The target was phage tail assembly chaperone G from Bacillaceae.

Target sequence: MIKLTLRNPETGKNNTYTETFVSSRHLREVVEFGTKTEKGELNEVEQLDEMITIVASAFSSENVTYDSILDGLSSNKLNETLDGIMTQILGGSDEDDESGKQKAEHTKSH

Starting nanobody, numbered sequentially along its chain: DVQLVESGGGLVQPGGSLRLSCAASESLSKFLFMAWYRQGPGEQRELVAVISKDGPTNYADSVKGRFTISRDNAKNMVYLLMSNLRPEDTAVYYCNRIRADPWGQGTQVTVSS

The two are predicted to dock like this:
């Protein structure tokens, strides 16, 4: 599960978006991004743009977009928030009690 | 190629604590994500914890609230503080980058009364 809270600049209200299912496609995207960063293939702006693109694509809500992420996060929290979402993608389902309980009851999937 | 050496494993009673260490042969500051994995007997290797260069962390549900990952980029060290250990935490623990081959030798953690 991944969560993102964005401030709506027109209303001043915070909205929290949650995704309980994060596909293996998004995991692969985060891993690829990490590899590009290790190899020095991206400058700072390219890194930021790729992080925002990955995070936006991981949420199904139409209200989570490149622009809404840039407008809804303070400048001093942007990198930390994006890194946090990516660590949640890398760690798999963070906290879906129903999903976690079901997996524990069905242990024969290895 | 970076070399990662795990240490700090051992035999501990249920409810006990251990701190695992991972020494890197080069600067960790170039790696966006560092992680601990574990592999129990006859099981697939699983991700336990991940930490980003900027500090954010995440944990497998099975260890959340009991394990803490940290990194010291100046010392090229990654740590896993394990508390309230359970028999099911028995495994070989590996430190690595997220996509990495090859794996190090790991460090054995055994939780048994």
């Amino acid at each position: 599960m991944i969560k993102l809270t964005l401030r709506n600049p027109e209303t001043g209200k915070n909205n929290t978006y949650t995704e309980t299912f994060v596909s293996s496609r998004h995991l692969r995207e985060v891993v690829e991004f990490g590899t590009k960063t290790e190899k020095g293939e991206l400058n700072e702006v390219e890194q930021l743009d790729e992080m925002i693109t990955i995070v936006a694509s991981a949420f199904s809500s139409e209200n989570v977009t490149y622009d809404s992420i840039l407008d809804g996060l303070s400048s001093n929290k942007l990198n930390e928030t994006l890194d946090g979402i990516m660590t949640q993608i890398l760690g798999g389902s963070d906290e879906d009690d129903e999903s976690g309980k079901q997996k524990a009851e069905h242990t024969k999937s290895h | 190629d970076v070399q990662l050496v795990e240490s700090g494993g051992g035999l501990v009673q249920p409810g006990g604590s251990l701190r695992l260490s991972c020494a890197a042969s080069e600067s960790l500051s170039k790696f966006l994500f560092m992680a601990w994995y574990r592999q129990g007997p006859g099981e697939q290797r699983e991700l336990v914890a991940v930490i980003s260069k900027d500090g954010p962390t995440n944990y497998a549900d099975s260890v959340k609230g009991r394990f803490t990952i940290s990194r010291d980029n100046a010392k090229n060290m990654v740590y896993l503080l394990m508390s309230n250990l359970r028999p099911e935490d028995t495994a070989v623990y590996y430190c690595n980058r997220i996509r990495a081959d090859p794996w190090g030798q790991g460090t054995q953690v055994t939780v048994s009364s």

All structures and outcomes described here were computed, and none was measured in the laboratory.

The first variant carried F33Y in CDR1, where the binder's Phe33 lay against target residues Val30, Met86, Thr87 and Leu90. It ranked about level with the starting design, which remained the current lead. In a shifted pose, the tyrosine kept only Val30 and Leu90, while CDR2 gained some contacts and lost others. The site seemed to accommodate the added hydroxyl without benefiting from it.

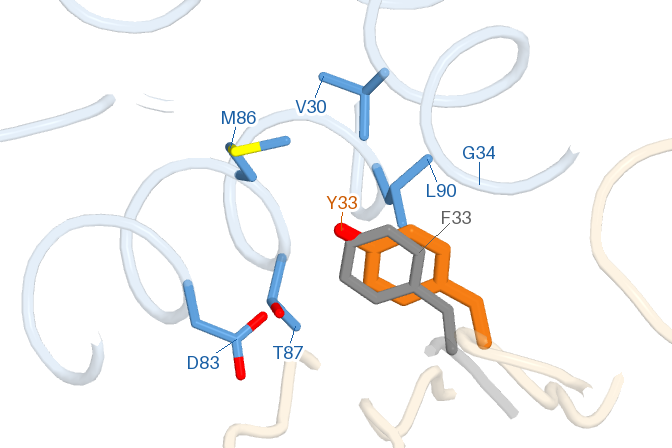
F33Y near target Val30, Met86, Thr87 and Leu90, with the old side chain in gray, the new one in orange and target residues in blue. In every panel, a dashed line is a polar contact in that particular model; the discussion ignores those that don't recur across predictions.

In CDR3, I98Y replaced an isoleucine that touched the target's Leu90. Predicted affinity was essentially unchanged, and the isoleucine stayed. The tyrosine kept that contact and also reached target Leu27 and Val31, so covering more of this hydrophobic surface brought no evident advantage.

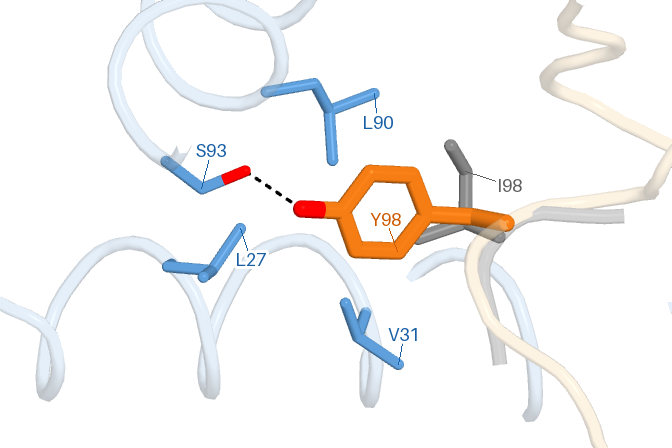
I98Y beside target Leu27, Val31 and Leu90.

P56G removed a CDR2 proline that rested against Glu80, Asp83 and Gly84 on a target helix. This variant ranked lower and was dropped. Its complex could not be modelled reliably, leaving the new contacts unknown. Having no side chain, glycine may have left the loop too little surface to set against the helix.

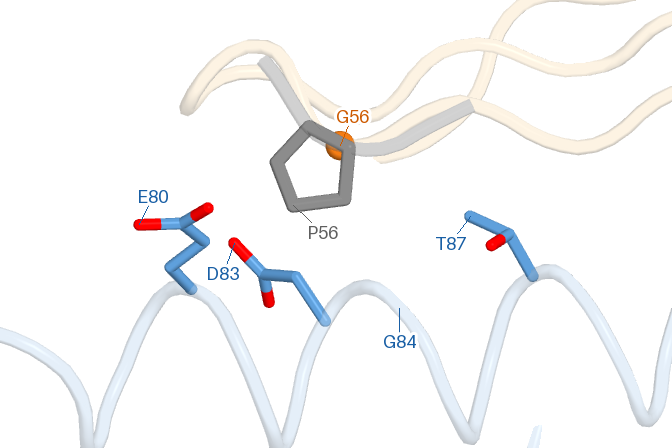
P56G with target Glu80, Asp83, Gly84 and Thr87.

The replacement R97Q altered the CDR3 arginine that formed a salt bridge with the target's Glu38. Predicted affinity decreased, so the arginine was retained. No dependable binding arrangement emerged. Glutamine can form hydrogen bonds but is shorter and uncharged, which made loss of the charge pair a plausible cause.

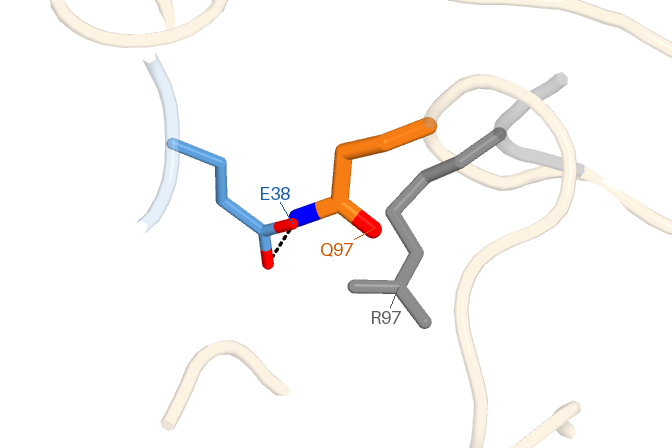
R97Q and target Glu38.

V50N/D54K changed two CDR2 residues together. The binder's Val50 touched target Thr87, and its Asp54 sat against target Asp83, bringing two negative charges close. The pair ranked lower than the current lead and was set aside, with its placement on the target uncertain. Lysine might have been expected to suit the neighboring acid, but its length, or a polar asparagine in place of valine, could have outweighed that. The two effects could not be separated.

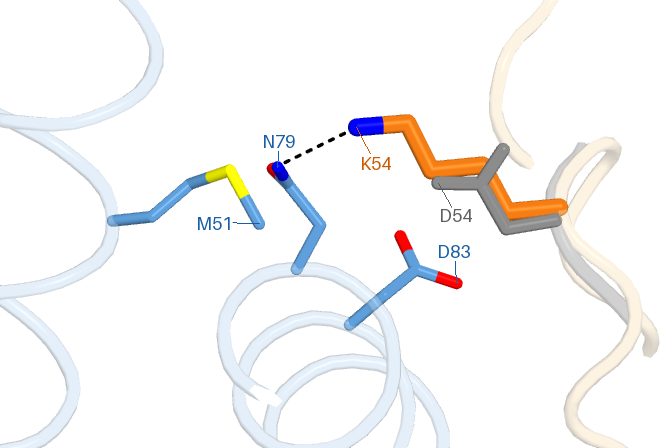
D54K with target Met51, Asn79 and Asp83.

Back in CDR1, L32Y replaced a leucine whose only partner was the target's Phe33. Predicted affinity increased greatly, and this variant became the current lead. The binder's Tyr32 kept that partner, extended to target Thr37, Asp83 and Met86, and hydrogen-bonded to Asp83. Elsewhere, binder Asp54 gained a backbone hydrogen bond to the same aspartate, and binder Arg97 settled against target Glu38. Tyrosine probably suited this spot because its ring filled space between target helices while its hydroxyl met a carboxylate at the edge.

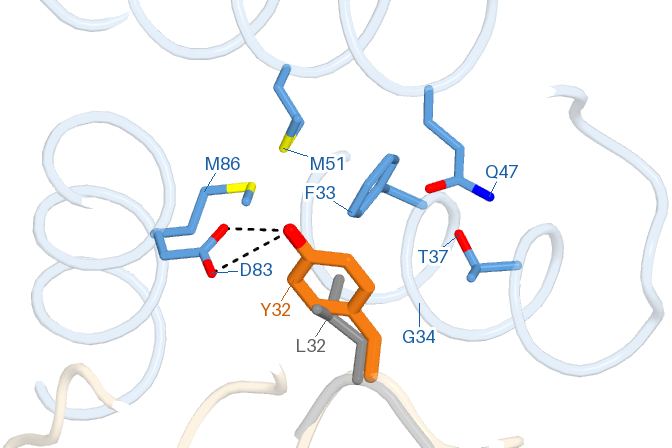
L32Y among target Phe33, Thr37, Asp83 and Met86.

With Tyr32 in place, F31K changed the adjacent binder residue, a phenylalanine lying against target Glu38. The variant ranked lower and was not kept. Lysine still touched Glu38 but formed no salt bridge, and the contacts just gained by binder Asp54 and Arg97 disappeared. The aromatic ring may have helped seat the loops in a way that a flexible lysine could not, despite its complementary charge.

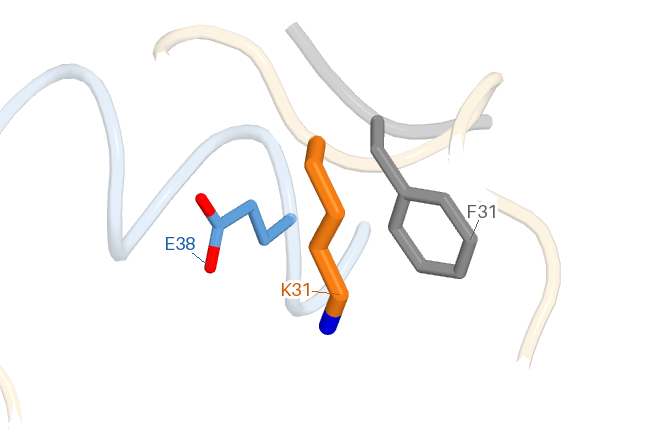
F31K next to target Glu38.

F33I/N58M combined replacements in CDR1 and CDR2. In the current lead, binder Phe33 contacted target Val30, Phe33, Gly34, Met86, Thr87 and Leu90, while binder Asn58 touched target Thr87 and Gln88 and hydrogen-bonded to the Thr87 backbone. A large decrease in predicted affinity followed, and both replacements were discarded. The modelled complex was too uncertain to interpret. Isoleucine may have underfilled the ring's hydrophobic site, and methionine could not have made the amide's hydrogen bond, but neither change was tested alone.

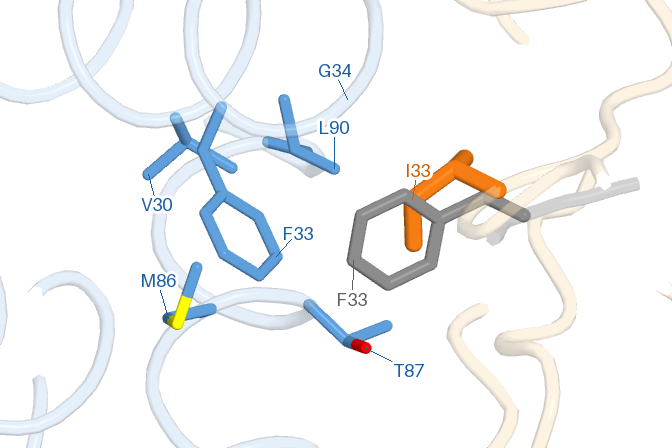
F33I among target Val30, Phe33, Met86 and Leu90.

F33Q/T57N put a polar amide at the same well-surrounded binder position and also replaced Thr57 in CDR2, which only grazed target Thr87. It ranked far lower, leaving the lead unchanged, and gave no trustworthy pose. Since the threonine had made so little contact, loss of the aromatic ring was the likelier cause, although an effect on the shape of CDR2 could not be excluded.

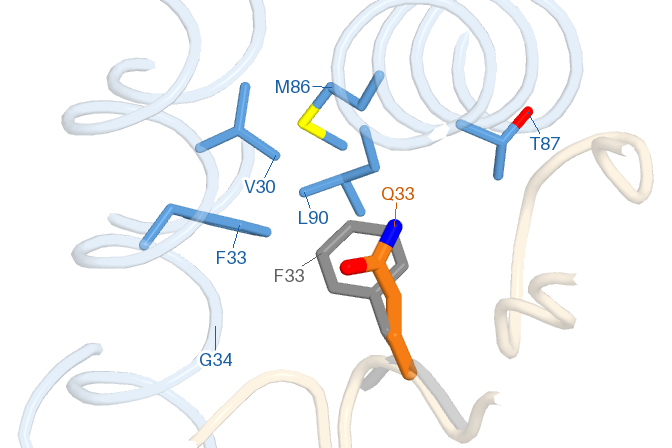
F33Q laid onto the earlier design's pose, with target Val30, Phe33, Met86 and Leu90.

N58R exchanged only the CDR2 asparagine that met target Thr87 and Gln88 and bonded to the Thr87 backbone. Predicted affinity decreased sharply, and the replacement was rejected. Yet the arginine looked well connected: it touched target Thr87, Gln88 and Gly91, hydrogen-bonded to Gln88 and the Gly91 backbone, and formed a salt bridge with Glu95. The bond to the Thr87 backbone was gone, as was the contact between binder Phe33 and that threonine, but the contacts did not explain so large a decrease.

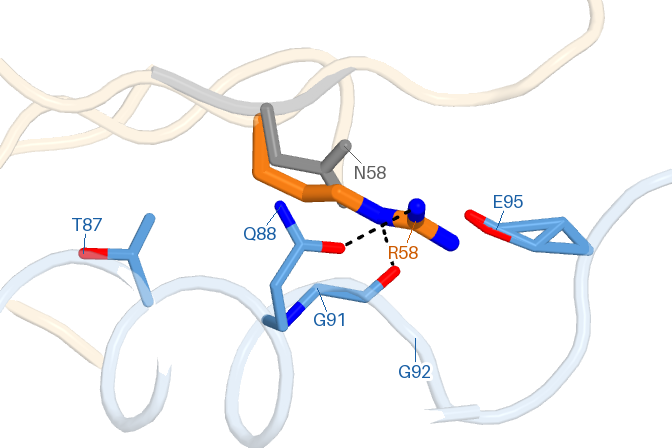
N58R with target Thr87, Gln88, Gly91 and Glu95, the old binder laid onto the new pose.

In F33Q/R99V, glutamine again replaced the binder's Phe33 in its hydrophobic site, this time alongside a change to CDR3 Arg99, which only brushed target Leu27 and Val31. The variant ranked far below the current lead and went no further. It could not be placed on the target with confidence. Two large decreases now shared F33Q, each with a different peripheral replacement, which pointed toward the phenylalanine without isolating it.

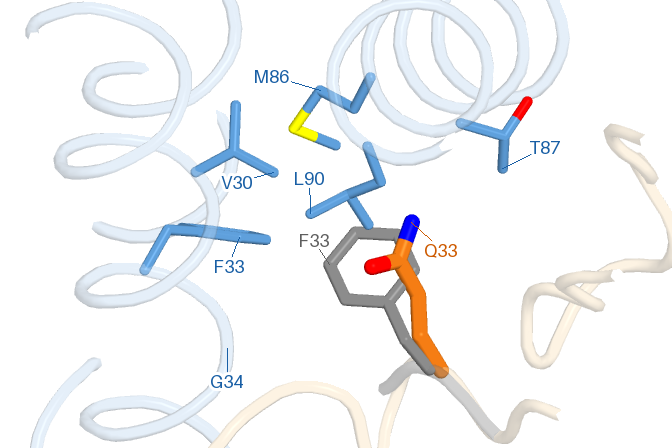
F33Q from F33Q/R99V, laid onto the earlier design's pose near target Val30, Met86 and Leu90.

D54G/I98V shortened two binder side chains. Asp54 lay against the like-charged target Asp83 while bonding to it through the backbone, and Ile98 touched target Leu90. This variant ranked higher and became the current lead, carrying both replacements forward. Gly54 preserved the backbone hydrogen bond and Val98 still reached Leu90, although binder Arg97 lost its close packing with target Glu38 and kept just the salt bridge. Relief of charge repulsion was a reasonable explanation, but a contribution from the valine remained possible.

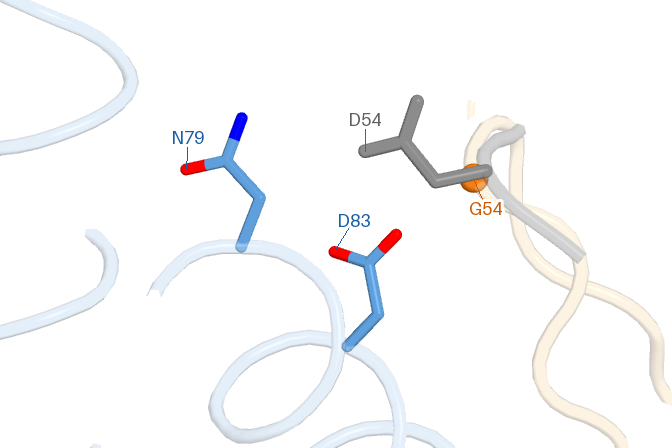
D54G beside target Asn79 and Asp83.

Next came S52L, at a CDR2 serine that touched target Asp83 and hydrogen-bonded to it. Predicted affinity decreased by a wide margin, so the serine stayed. Leucine contacted target Asp83 and Thr87 but could not supply the hydrogen bond. Binder Gly54 also lost its bond to Asp83, and binder Phe33 and Pro56 lost contact with target Thr87 and Glu80, respectively. A bulky nonpolar group probably disrupted the close polar fit around the aspartate.

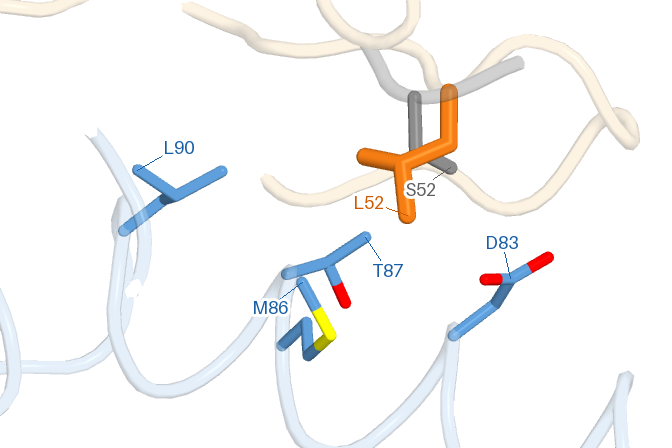
S52L with target Asp83, Met86, Thr87 and Leu90.

G54A added a methyl group to the binder glycine whose backbone bonded to target Asp83. The ranking hardly moved, and glycine was retained. Alanine kept the bond and made additional contact with target Asn79 and Asp83. Either small, neutral residue appeared to serve, suggesting that glycine's special flexibility was not required.

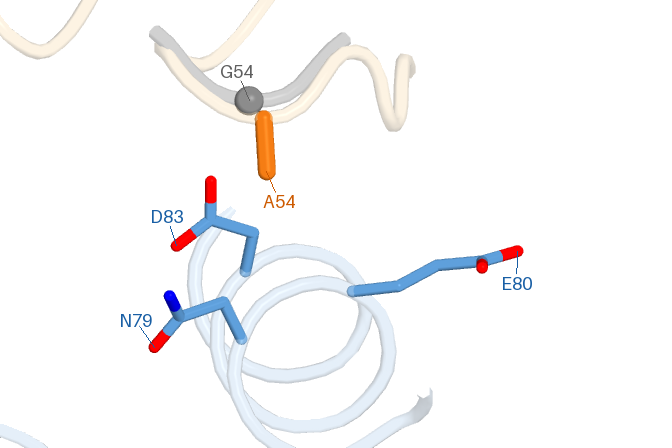
G54A near target Asn79, Glu80 and Asp83.

F33V/R97I replaced both the binder ring that lay among target Val30, Met86, Leu90 and their neighbors and the CDR3 arginine paired with target Glu38. It ranked far lower and was abandoned. No reliable structure of the complex was obtained. The result was consistent with earlier decreases involving each position, though the shares due to lost hydrophobic bulk and lost charge were unknown.

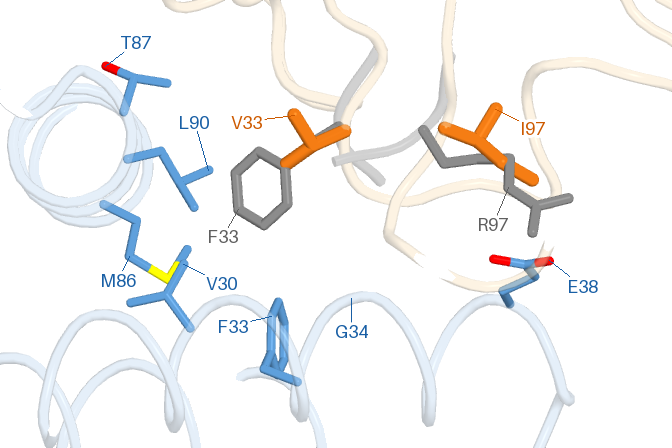
F33V/R97I laid onto the earlier design's pose, with target Val30, Glu38, Met86 and Leu90.

P56N revisited the CDR2 proline resting on target Glu80, Asp83 and Gly84. Predicted affinity increased, making this variant the current lead. The asparagine hydrogen-bonded to target Asp83 and lay against Gly84 and Thr87. Its neighbors adjusted too: binder Thr57 and Asn58 gained hydrogen bonds with target Gln88, and binder Val50 moved from target Thr87 to Leu90, while binder Phe33 and Ser52 each gave up some packing. Unlike glycine, asparagine offered a side chain able to bond to the aspartate, and it may also have let the loop follow the helix more closely.

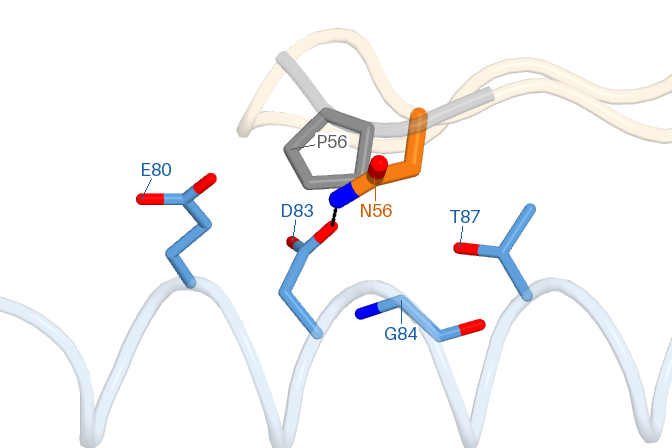
P56N with target Glu80, Asp83, Gly84 and Thr87.

In CDR1, K30R replaced a lysine that made only glancing contact with target Thr37 and Glu38. The variant ranked about the same as the current lead and was not adopted. Arginine formed a salt bridge with Glu38 and a hydrogen bond to its backbone. These may have added little because binder Arg97 already paired with that glutamate.

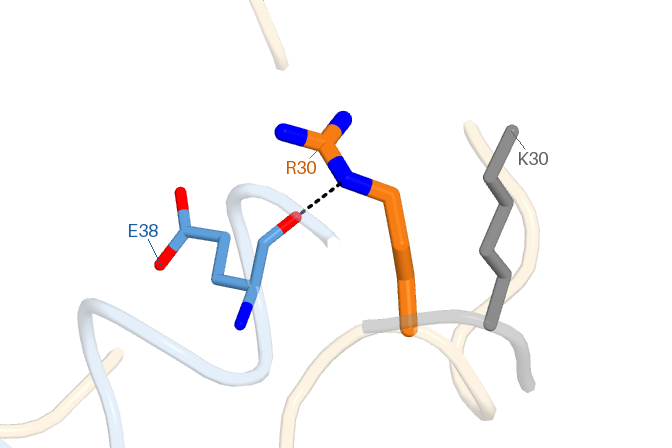
K30R and target Glu38.

N58L replaced the CDR2 asparagine, which by then touched target Thr87, Gln88 and Gly91 and hydrogen-bonded to both the side chain and backbone of Gln88. Predicted affinity held roughly steady, and the lead kept its asparagine. The pose shifted, leaving leucine in contact with Gly91 alone, while binder Tyr32 lost target Met86 and binder Val50 lost target Leu90. The contacts did not explain why these losses cost so little.

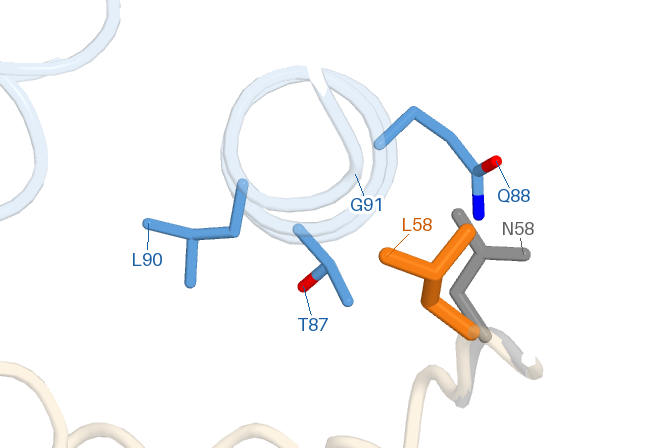
N58L with target Thr87, Gln88, Leu90 and Gly91, the old binder laid onto the new pose.

The best design overall carried L32Y/D54G/P56N/I98V. It ranked far higher than the starting nanobody, and its interface was predicted with confidence.

Final sequence: DVQLVESGGGLVQPGGSLRLSCAASESLSKFYFMAWYRQGPGEQRELVAVISKGGNTNYADSVKGRFTISRDNAKNMVYLLMSNLRPEDTAVYYCNRVRADPWGQGTQVTVSS

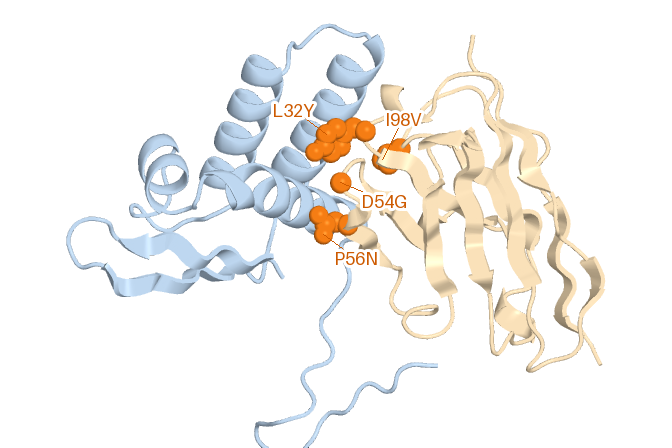
The whole final complex, with the target in pale blue, the binder in pale orange and side chains that differ from the start as orange spheres.

Taken together, the predictions favored a binder that set two aromatic CDR1 residues against the target's helices. Tyrosine at binder position 32 gave the largest gain, spanning target Phe33 and Met86 while bonding to Asp83. At binder position 33, phenylalanine or tyrosine covered the hydrophobic patch around target Val30 and Leu90. Around target Asp83, the preference was for compact, uncharged hydrogen-bonding partners from CDR2: Ser52, Asn56 and the backbone of a glycine or alanine at position 54. Target Glu38 was best met by the binder's Arg97, with its Phe31 alongside. Binder position 58 accepted asparagine or leucine, and positions 30 and 98 tolerated the replacements tried.

The predictions disfavored every variant lacking an aromatic ring at binder position 33, although each also carried a second replacement. Other binder residues to avoid were lysine at 31, leucine at 52, glycine at 56, arginine at 58 and glutamine at 97, and probably an acid at 54. Extra contacts or salt bridges at the margins of the site were not enough to increase predicted affinity.